Student: What surface does this nanobody cover on its target, a STAS/SEC14 domain-containing protein from Alphaproteobacteria?

Target: MKHAGFEIEIDRDRDILTLRYVGTLTFDVAQRALETCFSDPAVTASTLVLLDTTSAHVHEIDVSWLRRYQAYKDARGYPPQLTALVVSRYEGNQLLGQLWAAMRAMKTPESAGVFTDEQAAIDWLLERRVTPMSATMSA

Starting nanobody: QVQLQESGGGLVQPGGSLRLSCAASGSTSSVLAYGWYRQPPGKQREWVATIYVFGGTEYADSVKGRFAISRDNAKNTVYLQMNDLKPEDTAVYYCNADTLYGESWGQGTQVTVSS

Predicted structure:
């Protein structure tokens, strides 16, 4: 389904939500994307997320923006989900990926991966779903 | 809550060098980026340099090639090496920590570049 600034697809067989940002990724666009995703009853805490910013302009995104975004998610009770972020090799997209991954690691260790290839991101998500983290591996 | 303490400011001649230090304490594990900002006399505070927790750095165009930001994780200290200083670099320099929970600022250290 296409929306202003983003596209959403749910693969119910694989339990993968694909969220693709297109154009300038403003906080308003990101907020509407979250609201759209989490109003769908197919989206749960166990839903795998493919997050694609390769066609987005991300120059507005810095630590403050990401902190605000996380605070919004916390206030709404949106659960963390295993997420693979696909970034372009372009300009600020690489920086955004590293910053986002660092922030996710502080909140929910091992719940996020960053990729420049979409198929690699999908493979990573599917491998993680079939091989759940054990307590002995986190020590 | 991160506490920041700058040091190393002073008076220096044009073309000289100075190294600023910013000692961080408290909840430093929550820091995503450290930054240096400066406020020239009678002007607004402006960004100078950033170092991210993953090691990446960025610089304002006005200081690129002359200033270097670095970090000593063992000491929780961020440095700004300032070379080839110019009179327009005169300012109060502030350390900033941008954390998962908010920003923290130091009290500032004066740098004066004059003959």
């Amino acid at each position: 389904m296409k929306h202003a600034g983003f596209e959403i697809e749910i693969d119910r067989d694989r339990d993968i939500l694909t969220l693709r940002y297109v154009g300038t990724l403003t906080f308003d666009v990101a907020q509407r994307a979250l609201e759209t995703c989490f109003s769908d009853p197919a989206v749960t805490a166990s839903t795998l997320v493919l997050l694609d910013t390769t066609s987005a302009h991300v120059h507005e995104i810095d630590v403050s923006w990401l902190r605000r975004y996380q605070a919004y998610k916390d206030a709404r009770g949106y659960p963390p989900q295993l997420t693979a972020l696909v970034v372009s090799r372009y300009e600020g997209n690489q920086l955004l990926g590293q910053l986002w991954a660092a922030m996710r690691a502080m909140k929910t260790p091992e719940s996020a991966g960053v990729f420049t290839d979409e198929q690699a991101a999908i493979d990573w998500l599917l491998e993680r779903r079939v091989t759940p983290m054990s307590a002995t591996m986190s020590a | 809550q991160v506490q920041l303490q700058e040091s190393g400011g002073g008076l220096v001649q044009p073309g000289g060098s100075l190294r600023l230090s910013c000692a961080a304490s408290g909840s430093t594990s929550s820091v995503l980026a450290y930054g240096w900002y400066r406020q020239p006399p009678g002007k607004q505070r402006e960004w100078v340099a950033t170092i991210y927790v993953f090691g990446g750095t960025e610089y304002a165009d006005s200081v690129k090639g002359r200033f270097a930001i670095s970090r000593d994780n063992a000491k929780n200290t961020v440095y700004l090496q300032m070379n080839d200083l110019k009179p327009e670099d005169t300012a109060v320099y502030y350390c900033n920590a941008d954390t998962l929970y908010g920003e923290s600022w130091g009290q500032g250290t004066q740098v004066t570049v004059s003959s």

Tutor: A mostly helical patch, with hydrophobic target residues V63, L95, L99, A102, M103 and M106 alongside positively charged R67. Numbering is sequential along each chain, with no antibody scheme. Nothing here is measured: structures and binding effects all come from a model.

Student: Would the F54R/D98G/T99L mutant bind less well than the starting design?

Tutor: Yes, far less well, the model predicts. Originally, binder F54 in CDR2 packs against target L95, Q98 and L99. In CDR3, D98 touches target V63 and forms a salt bridge with R67, which also hydrogen-bonds to binder T99's backbone. The mutant has no reliable pose, plausibly because it puts charge on a greasy patch and deletes the acid.

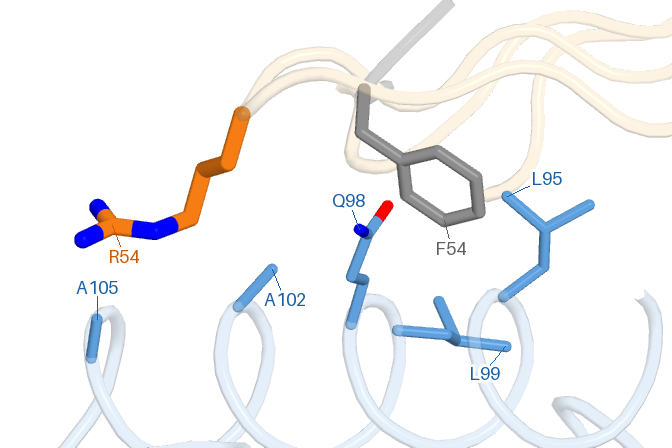
F54R near target L95, Q98 and L99, with the old side chain gray, the new one orange and target residues blue. In every panel, a dashed line is a polar contact in that particular model; some don't hold up in repeat predictions, and the text doesn't count them.

Student: Is S30N/D98E expected to enhance or reduce affinity?

Tutor: Expected to reduce it. Binder position 30 in CDR1 grazes target M106 either way, and E98 keeps the contacts with target V63 and R67. Binder E58 even gains packing on target L95, so the contacts don't explain the decline.

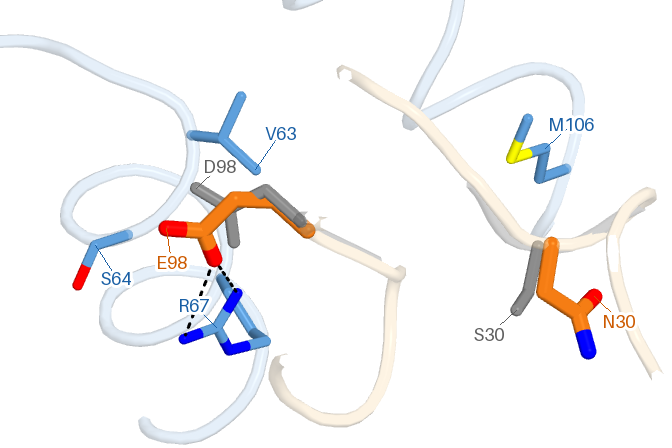
D98E and S30N with target V63, R67 and M106.

Student: Would T28V/Y34T/G56L count as affinity maturation?

Tutor: Yes, predicted affinity improves, and this becomes the working design. Binder positions 28 and 34 in CDR1 make no lasting target contact before or after. In CDR2, L56 brushes target L95, which glycine didn't. That may extend the hydrophobic cover, but no swap can take individual credit.

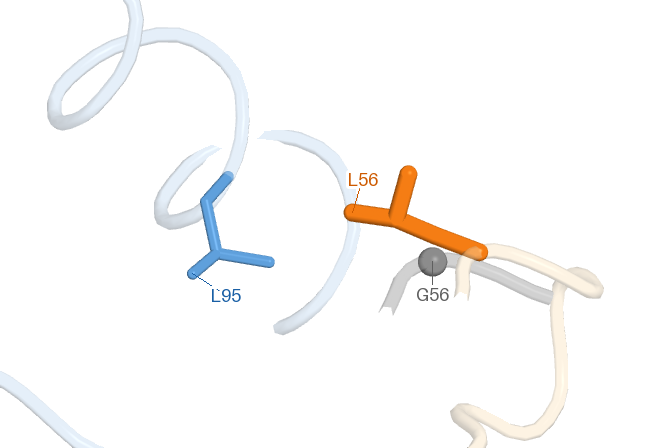
G56L beside target L95.

Student: Up, down or flat: what does Y52H/L100F do to binding?

Tutor: Sharply down, in the prediction. In the working design, Y52 in CDR2 rests on target L95 and L99, and L100 in CDR3 on target M103 and K107. The mutant can't be placed with confidence. Histidine may be too polar for those leucines, or phenylalanine too bulky for its spot.

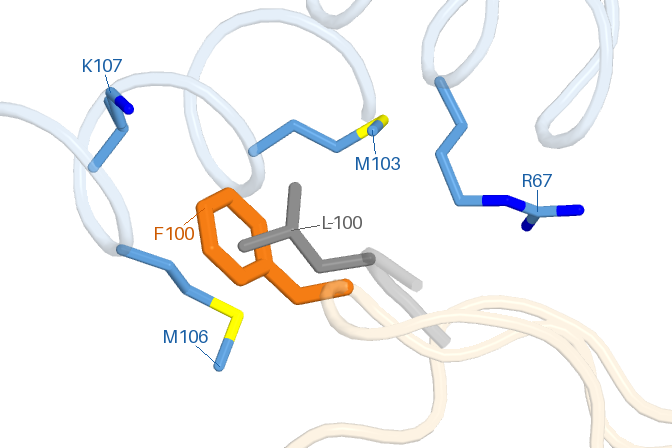
L100F near target M103, M106 and K107.

Student: Would F54I/D98W/L100I bind less well than the working design?

Tutor: Yes, it is modelled as much weaker, with no trustworthy pose. It removes the ring against target L95, Q98 and L99, takes away the acid paired with target R67, and reshapes the side chain on target M103. Any of these could contribute.

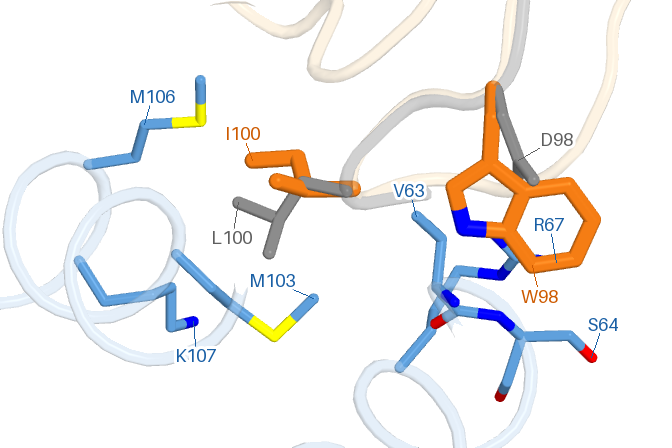
D98W and L100I overlaid on the earlier design's pose, near target V63, R67 and M103.

Student: Is S29T/L100I/Y101R likely to enhance or reduce affinity?

Tutor: Reduce it, by prediction. Binder position 29 still skims target M106, but I100 packs on M106 too, giving up leucine's contacts with target M103 and K107. Isoleucine branches nearer the backbone, which may alter the fit. Binder R101, like the tyrosine before it, only grazes target R67, but now brings like charges together.

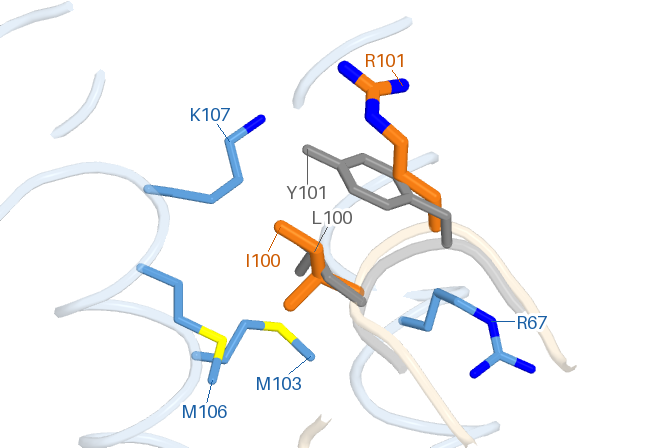
L100I and Y101R with target R67, M103, M106 and K107.

Student: Would S30W/D98L mature affinity?

Tutor: No, computed affinity erodes badly, and the pose becomes uncertain. Leucine could in principle pack on target V63, as binder D98 does, but cannot form its salt bridge with target R67. Tryptophan also adds bulk where binder S30 just reaches target M106.

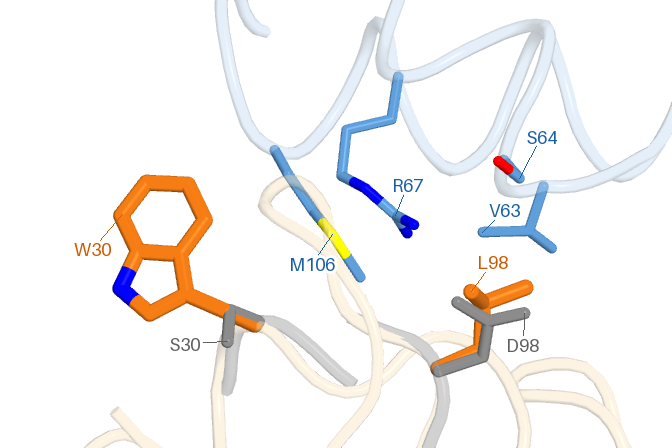
D98L and S30W overlaid on the earlier design's pose, near target V63, R67 and M106.

Student: Does L32F/Y52L/E58N send binding up, down or flat?

Tutor: Down, the model says. In CDR1, F32 keeps leucine's contacts with target A102, M103 and M106 but loses V63. Binder L52 holds target L99 and trades L95 for Q98, while binder N58 settles against L95. Binder F54 leaves target L95, Q98 and L99 for A101 and A102, and binder V53 also meets A102. CDR2 seems to slide into a less favorable fit.

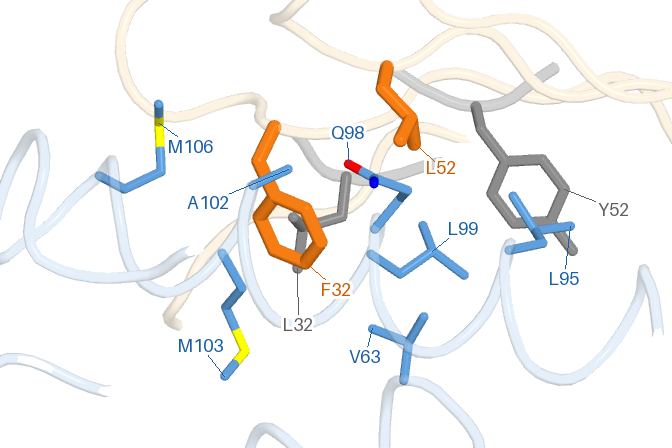
L32F and Y52L with target V63, L95, L99, A102 and M103.

Student: Would F54R/D98L/T99D bind less well than the working design?

Tutor: Yes, the predicted loss is large, and no dependable pose emerges. Arginine again replaces the ring on target L95 and L99, and the acid bridging to target R67 goes. A new acid next door doesn't rescue this combination, perhaps because binder position 99 meets R67 through its backbone.

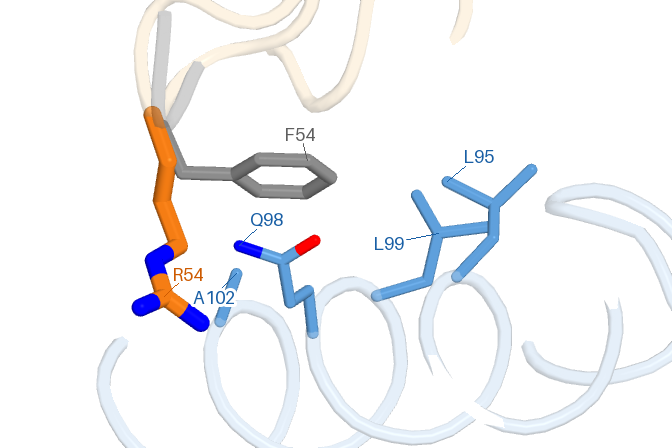
F54R overlaid on the earlier design's pose, near target L95, Q98 and L99.

Student: Should S30K/D98Q/L100W enhance or reduce affinity?

Tutor: It is expected to reduce it greatly, leaving the binding position unresolved. Glutamine can hydrogen-bond but lacks binder D98's charge for target R67. Tryptophan may crowd the place leucine fills against target M103, and lysine adds positive charge near target M106.

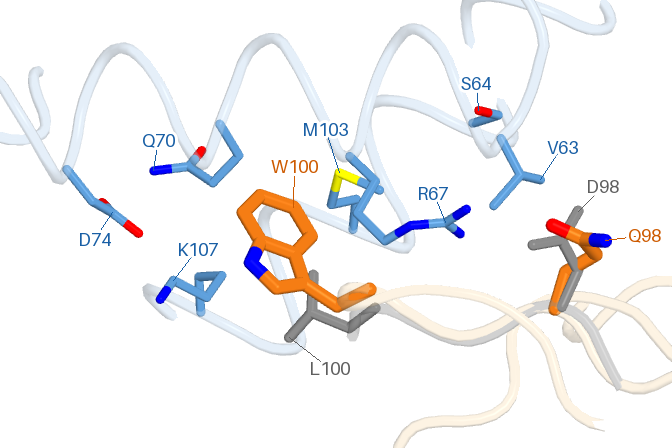
L100W and D98Q overlaid on the earlier design's pose, near target V63, R67, M103 and K107.

Student: Is Y52L/L56G an affinity-maturing change?

Tutor: No, predicted affinity falls steeply, with no convincing pose. Binder Y52 lies on target L95 and L99, and binder L56 brushes L95, so both swaps strip material from one patch. The earlier mutant with Y52L keeps L56 and retains a pose, hinting that L56 helps, though its other swaps cloud the comparison.

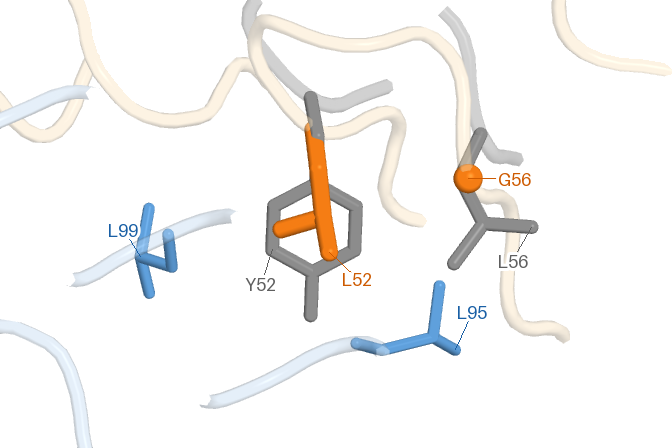
Y52L and L56G beside target L95 and L99.

Student: Up, down or flat for F54I/Y101Q?

Tutor: Far down, as modelled, and the placement is unreliable. Binder Y101 only skims target R67, so I suspect the loss of binder F54 more. Isoleucine is hydrophobic too, but may not match a broad ring across target L95, Q98 and L99.

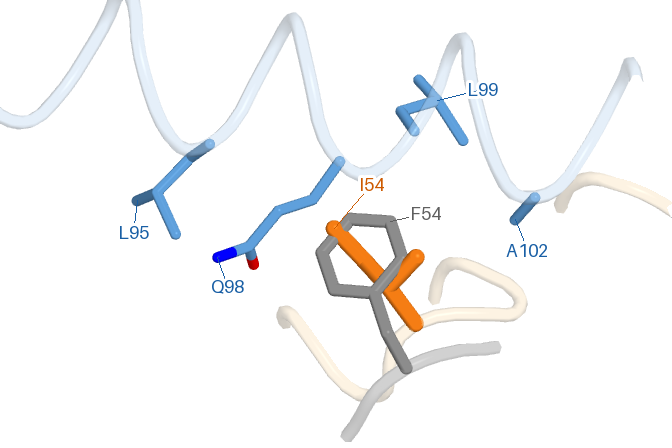
F54I near target L95, Q98 and L99.

Student: Would E58K/D98E bind less well than the working design?

Tutor: No, it is predicted to bind better, and becomes the working design. Binder position 58, at the edge of CDR2, grazes target L95 with either charge. The longer E98 preserves the packing on target V63 and the salt bridge to R67. The contacts don't explain the gain, and since D98E also appears in a poorer mutant, its value may depend on the accompanying swaps.

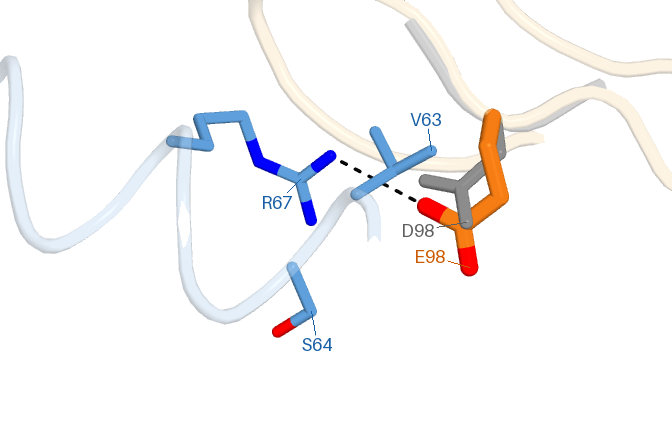
D98E with target V63, S64 and R67.

Student: Is T34Y/G102Q expected to enhance or reduce affinity?

Tutor: Expected to enhance it, so both swaps carry forward. Binder position 34 regains its original tyrosine, still without steady target contact, and Q102 in CDR3 just grazes target R67, as glycine did. The gains lie elsewhere: binder Y52 packs against and hydrogen-bonds to target D62, and binder L100 reaches target L66. The swaps may act indirectly by settling the loops.

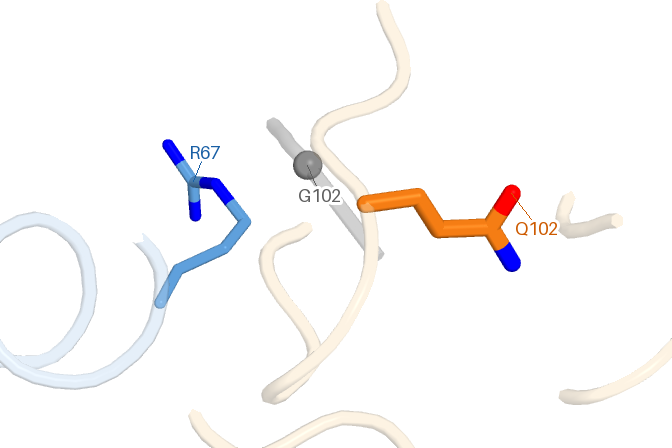
G102Q beside target R67.

Student: Would S30V/F54H mature affinity?

Tutor: No, modelled affinity erodes severely, and no pose is credible. Binder S30 has only a glancing contact with target M106, whereas binder F54 sits on target L95, Q98 and L99. Histidine keeps a ring, but a smaller, more polar one that probably suits the leucines poorly. Valine may share the blame.

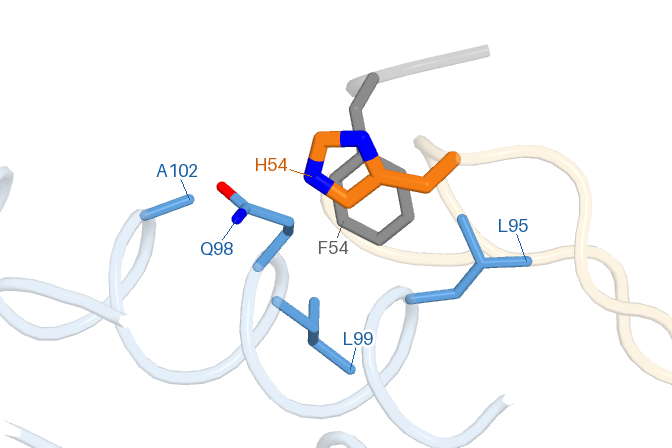
F54H near target L95, Q98 and L99.

Student: Which design is best overall?

Tutor: The one carrying T28V/G56L/E58K/D98E/G102Q, with Y34 restored. It has a confidently modelled interface and is predicted to bind far better than the start.

Final nanobody: QVQLQESGGGLVQPGGSLRLSCAASGSVSSVLAYGWYRQPPGKQREWVATIYVFGLTKYADSVKGRFAISRDNAKNTVYLQMNDLKPEDTAVYYCNAETLYQESWGQGTQVTVSS

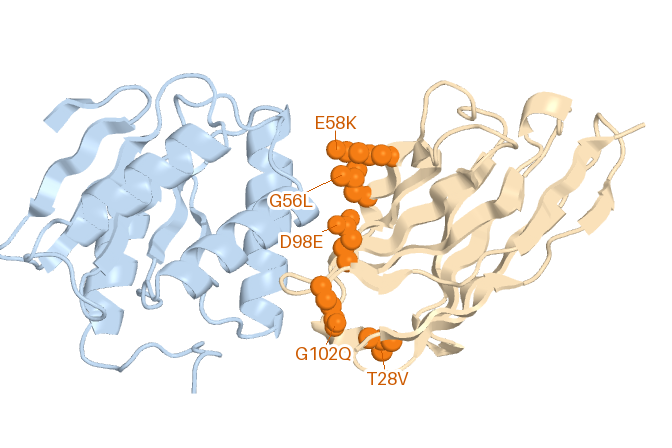
The final complex, with the target pale blue, the binder pale orange and side chains that differ from the start as orange spheres.

Student: So what does this target want from a binder?

Tutor: The predictions favor hydrophobic packing beside acidic partners for target R67. In the final design, aromatic binder residues Y52 and F54 cover target L95 and L99, with Y52 also hydrogen-bonding to target D62. Leucines suit binder position 32, against target V63, M103 and M106, and position 100, against target L66, Q70 and M103. Binder Y101 also packs on target Q70, while binder E98 and E103 form salt bridges with target R67.

The predicted gains keep the core side-chain types and mostly alter their surroundings. Avoid neutralizing binder position 98, replacing the aromatics at 52 and 54 with polar or aliphatic residues, or reshaping the leucines at 32 and 100. Because the swaps always come in combinations, each preference is an inference, best supported for phenylalanine at 54 and an acid at 98.